Q: The target is the crossover junction endodeoxyribonuclease RuvC, from Bacteria candidate phyla.

Target sequence: MIILGIDPGYDRCGFALLSKNISTSEFEVLDFGVITTNKNDIFQDRLCDLGNDISDIINKYSPTILAIEKMFWGANVNNAIRVAEARGVIEFLCRKSGCEIVEYAPTEIKSKLVGHGRAEKFQVQNVLQMRLGLQNIPQPDDAADALAIALLASEEMQN

Starting minibinder: SRRLRIVRRALRFLREAERRIRQRNPNSAEFIRWLIPALREAGEEGNLENIRTMLKNVAAIIRRHGDPQDPEVQQLRRDILRFLREQ

This is the structural model for those sequences.
């Protein structure tokens, strides 16, 4: 079972690939990082670049689950619209490739991974390091957030 | 009450795990110490699912950083997992 975790955005989009062996419950972090786009490009070209990077990830890893953070309304409505458009590209490409899609609220991720919905980022990152057997706390924060989303999905979908 | 028994047992697990991990991995011991007041808060709120999550994390710490040659440490991990199944 291979999960693609996404912390969505069009300037910076966190991604993580997590493999789980259902028989042994062993995890393998296949990749994680941040997709960035050029802020000097028009938005439609940035969407294409994001979509191309997501397609490359899908082709390389063949995920069967997309785990993505739910949108919540922020103070900047124009940025929220752009993030929603980026989410649409990601979900379309993953669904077209056959992924099941699951969504999580940020407080849900913290509560279900740490045991406290107001956990700080470093506490989430410590849980990631401990649960996934990482040598270092995962960086950058966007990639760690994507990895947390993927881990939660992998634990909820094993039944 | 049953909730109070769950909270008391869970706190004993956290304190025992912290003590047994302290020398081998001080950072994990610090995380367990942070969980203690969070577990009390969850107990006061009746949030047993959060307590379960904390215990799962402590069991994972023991698996990763506990002395594999110490039967008491390994028994502690098994006791935590058994407690989680029996809730």

A: All structures and binding effects described here are computed, not measured.

Q: What does the first round's binder mutation, F31I, do?

A: It is predicted to impair binding. In the parent, meaning the best design so far, Phe31 on helix 2 rests against the target's Val114, Val127 and Met130. The variant cannot be placed reliably, but the shorter, branched isoleucine probably fits this hydrophobic patch less well.

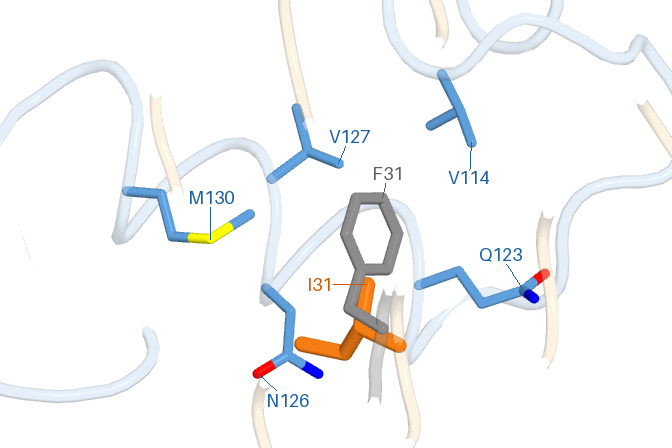
F31I near the target's Val114, Val127 and Met130, with the old side chain gray, the new one orange and target residues blue. Dashes in these pictures mark polar contacts in a single prediction; the text goes by what most predictions agree on, which may be fewer bonds.

Q: And F31K with W34T?

A: The pair is predicted to bind far more weakly. Trp34, one turn from Phe31, lies against the target's Val114 and Gln123. The new arrangement is uncertain, but trading two aromatic rings for a charge and a small polar group likely sacrifices much buried surface.

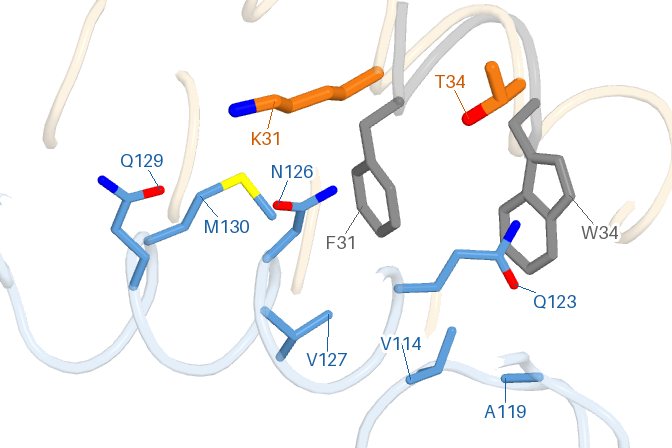
F31K and W34T, overlaid on the parent's pose, near the target's Val114, Gln123 and Met130.

Q: What about F31T?

A: Weaker binding is predicted, again without a dependable structure. Threonine, small and partly polar, would presumably leave the target's valines and methionine poorly covered.

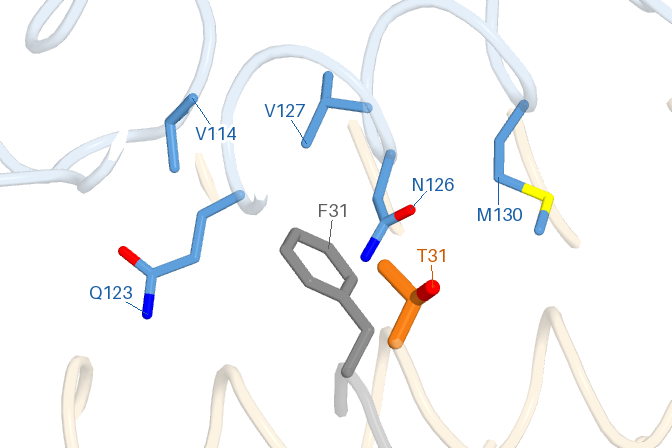
F31T beside the target's Val114, Val127 and Met130.

Q: How does F31L fare?

A: Predicted binding is about unchanged, so the parent stays. Leu31 touches the target's Gln123 instead of Phe31's three partners. A ring thus seems dispensable here, and shape may matter: leucine, like phenylalanine, branches farther from the backbone than isoleucine or threonine.

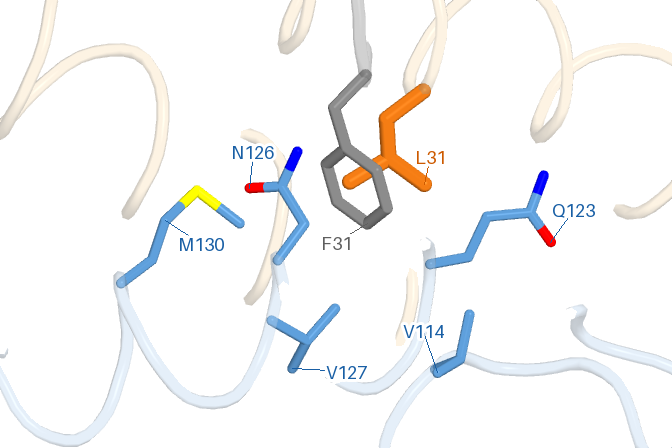
F31L with the target's Gln123, Val114, Val127 and Met130.

Q: What happens with N50Q and R64E, on helix 3?

A: Together they are predicted to impair binding. Asn50 hydrogen-bonds to the target's Ser111 and the backbone of Gly115. Arg64 lies along the target's Met130 and Gly133 and hydrogen-bonds to the backbone of Leu134. The variant's placement is unclear. Glutamine may be too long, or glutamate may fail because it cannot donate a hydrogen bond.

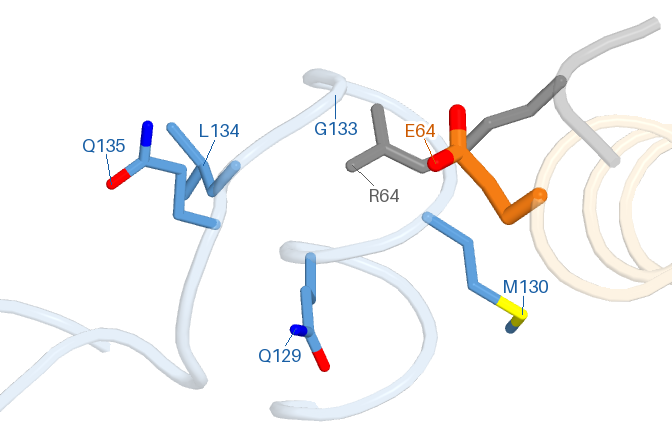
R64E near the target's Met130, Gly133 and Leu134.

Q: And M54Y with N57H?

A: This design is predicted to bind more tightly and becomes the parent. Tyr54 keeps methionine's contact with the target's Gly115 and adds a hydrogen bond to its backbone. His57 retains asparagine's hydrogen bonds to the target's Arg131 and Val114 backbone and its contact with Val127, dropping the Leu113 bond but nestling against Val114. Both rings offer surface plus a polar group, which may suit this exposed backbone, though their effects cannot be separated.

Elsewhere, the binder's Glu30, Phe31 and Lys56 gain contacts with the target's Phe122, Asn126 and Arg131, respectively. Asn50 loses its hydrogen bonds, and Glu41 its salt bridge to the target's Arg118.

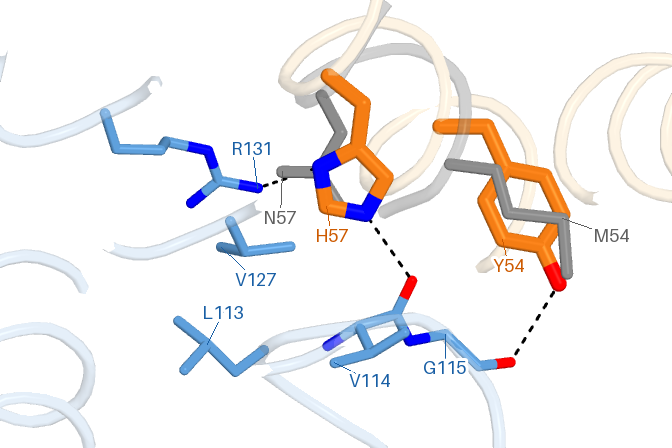
N57H and M54Y beside the target's Val114, Gly115, Val127 and Arg131.

Q: What does R63I do?

A: It is predicted to impair binding sharply. In the parent, Arg63 on helix 3 hydrogen-bonds to the target's backbone at Met130 and Arg131. No trustworthy structure emerges, but isoleucine's side chain cannot make those bonds, which may explain the drop.

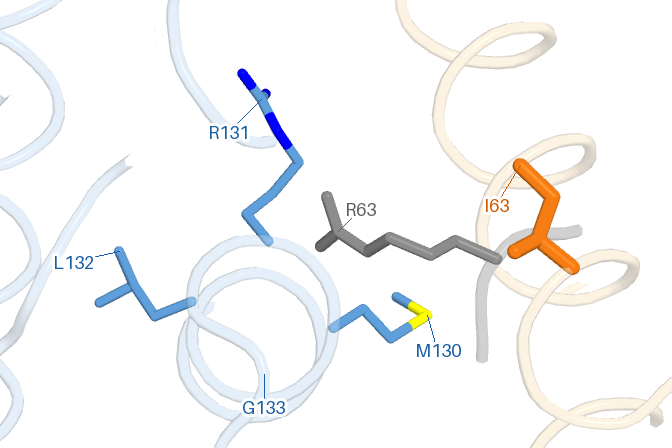
R63I near the target's Met130 and Arg131.

Q: How about S28R?

A: Much tighter binding is predicted, and the mutation is carried forward. Ser28, on helix 2, only grazes the target's Asn126. Arginine hydrogen-bonds to both Asn126 and Gln129 and lies against Met130, so its long stem and polar tip appear well matched to this mixed surface. The binder's Arg64 also trades a packing contact with Gln129 for a hydrogen bond to its backbone.

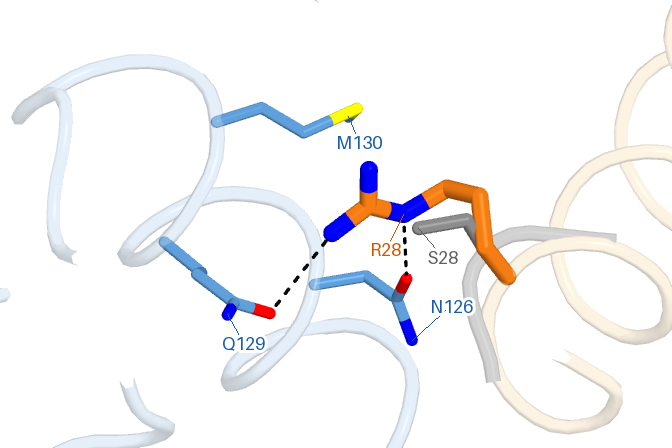
S28R with the target's Asn126, Gln129 and Met130.

Q: And F31I together with A60I?

A: The combination is predicted to bind much more weakly. Phe31 by now touches the target's Gln123, Asn126, Val127 and Met130, while Ala60 on helix 3 also meets Met130. The variant's position is unresolved. F31I was already unfavorable in the starting design, so crowding by Ile60 is possible but unproven.

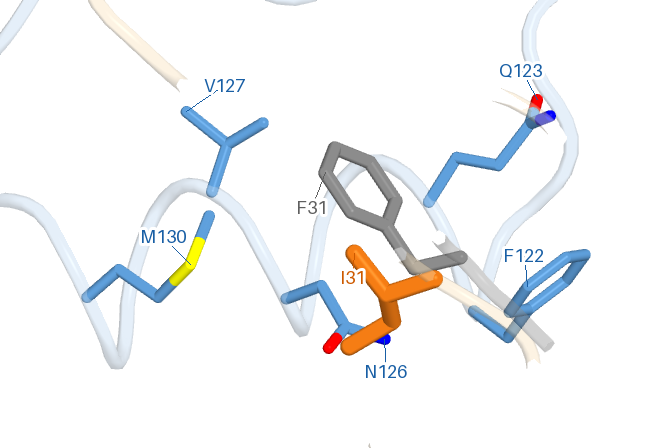
F31I, overlaid on the parent's pose, near the target's Gln123, Asn126, Val127 and Met130.

Q: What comes of Y54E with K56R?

A: They are predicted to impair binding severely, and give no reliable structure. Glutamate removes the tyrosine that covers and hydrogen-bonds to the target's Gly115. Lys56 lies against the target's Arg131 and forms a salt bridge with Glu155; arginine keeps the charge but may fit differently. Either could be responsible.

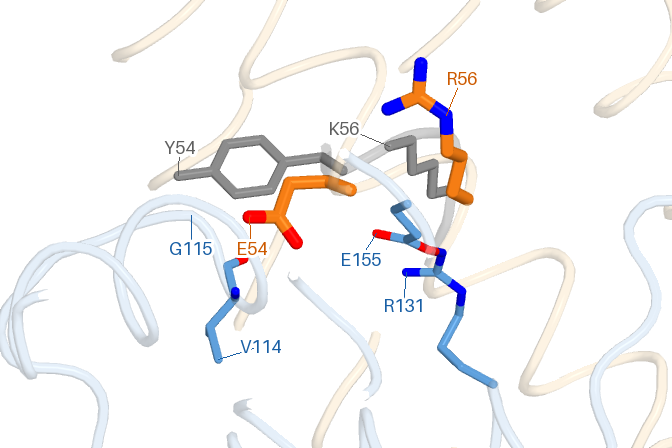
Y54E and K56R, overlaid on the parent's pose, near the target's Gly115, Arg131 and Glu155.

Q: And E30K with I61L?

A: These are predicted to improve binding, and both join the parent. Lys30 touches the target's Phe122, as glutamate did, and Leu61 touches Met130, as isoleucine did. The binder's Asn27 loses a hydrogen bond to the target's Asn126, and Trp34 loses contact with its His116. The contacts do not explain the gain, though lysine's charge may suit an aromatic neighbor and leucine generally favors helices.

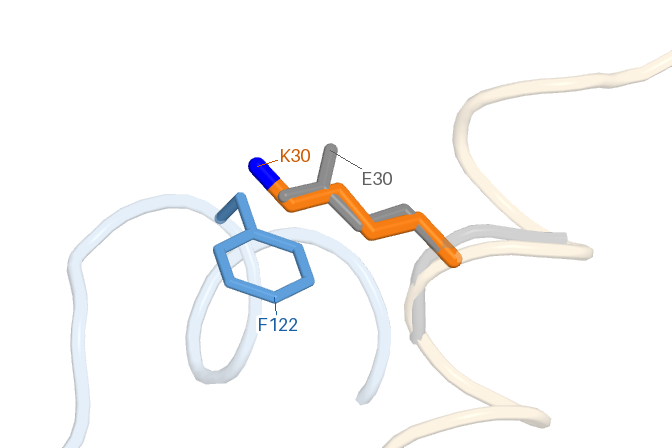
E30K beside the target's Phe122.

Q: What does T53M do?

A: The variant is predicted to bind more weakly. Thr53, on helix 3, sits against the target's Val114 and Gly115. Methionine keeps Val114 but leaves Gly115 for Lys112 and Leu113, and the binder's Asn27 regains its bond to the target's Asn126. Despite the wider reach, a compact residue seems to fit this spot better.

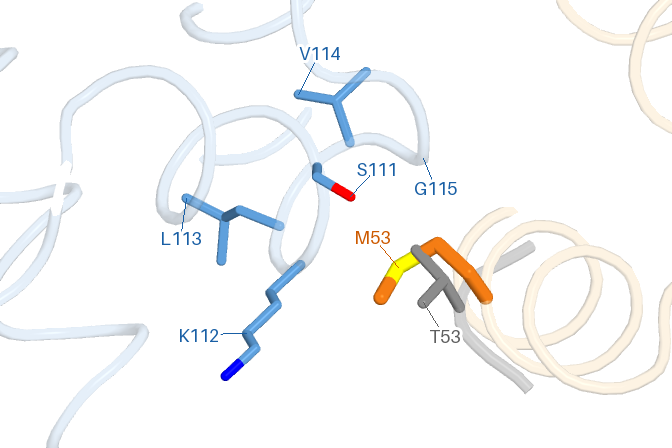
T53M with the target's Lys112, Leu113, Val114 and Gly115.

Q: How do Y54F and L61W fare?

A: Far weaker binding is predicted. Phe54 still meets the target's Gly115 but lacks the hydroxyl for the backbone hydrogen bond, while Trp61 still meets Met130. The binder's Arg28 loses the target's Asn126 and Met130, and Thr53 loses Gly115, although Trp34 gains His116 and Arg64 gains Gly133. The missing hydroxyl, tryptophan's bulk or both may be to blame.

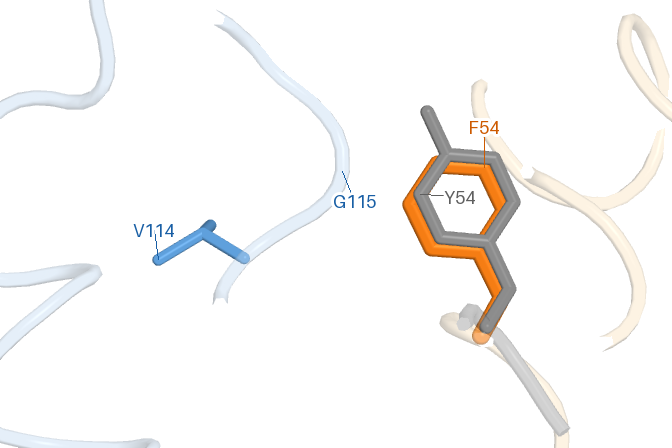
Y54F beside the target's Val114 and Gly115.

Q: What about R28A with R64K?

A: The pair is predicted to impair binding greatly. Alanine cannot replace Arg28's hydrogen bonds to the target's Asn126 and Gln129. Lysine keeps Arg64's charge but may not bridge the backbone of the target's Gln129 and Leu134. The structure is uncertain, but the earlier gain from S28R suggests that losing Arg28 contributes.

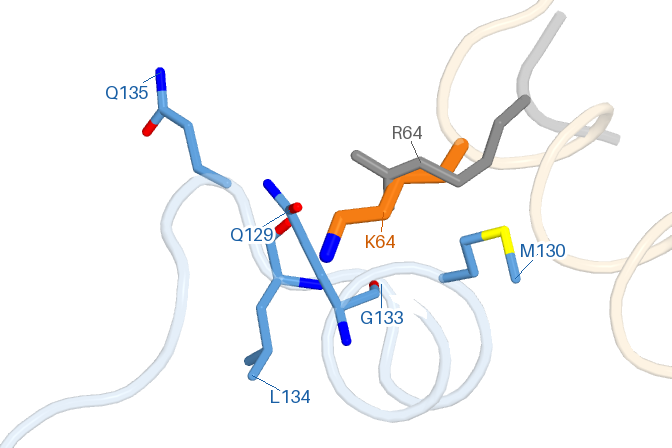
R64K, overlaid on the parent's pose, near the target's Gln129 and Leu134.

Q: And W34S?

A: It is predicted to bind far more weakly. Tryptophan covers the target's Val114 and Gln123, whereas serine only hydrogen-bonds to Gln123. The binder's Asn27 also recovers its bond to the target's Asn126, but these polar contacts apparently cannot replace the large ring.

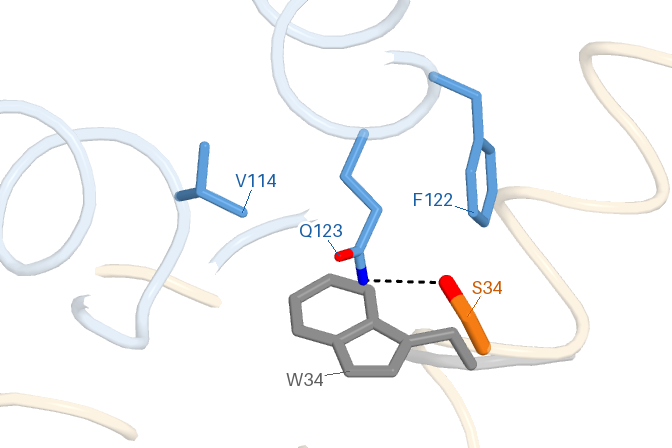
W34S with the target's Val114 and Gln123.

Q: Which design is best overall?

A: The one carrying S28R, E30K, M54Y, N57H and I61L. It has a confidently modelled interface and is predicted to bind much more tightly than the starting design.

Final sequence: SRRLRIVRRALRFLREAERRIRQRNPNRAKFIRWLIPALREAGEEGNLENIRTYLKHVAALIRRHGDPQDPEVQQLRRDILRFLREQ

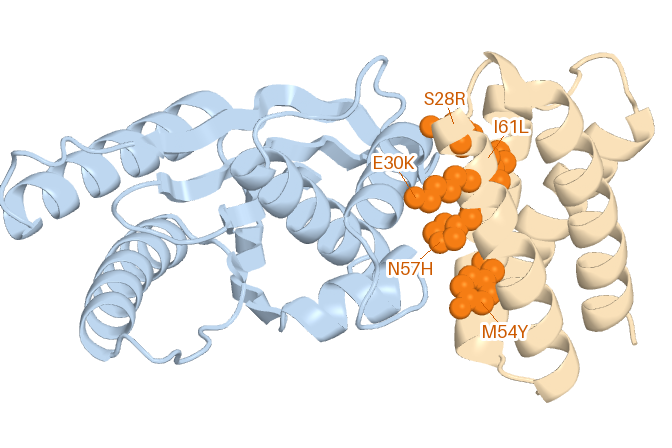
The final complex, with the target pale blue, the binder pale orange and side chains that differ from the start as orange spheres.

Q: What does this target want from a binder?

A: The predictions favor large hydrophobic side chains over the target's Val114, Val127 and Met130, surrounded by hydrogen-bond donors. On binder helix 2, that means Trp34, Phe31 (leucine was tolerated in the starting design) and Arg28 reaching the target's Asn126 and Gln129. On helix 3, they favor compact Thr53 and Arg63 bonding to the target's backbone.

Support for the binder's Lys30, Tyr54, Lys56, His57, Ala60, Leu61 and Arg64 is less direct, since each was changed only in a pair. Among these, Tyr54, His57 and Arg64 also engage the target's backbone, and Lys56 pairs with its Glu155.

The predictions argue against isoleucine or threonine at binder position 31, shrinking Trp34, methionine at 53 and removing the arginines at 28 or 63.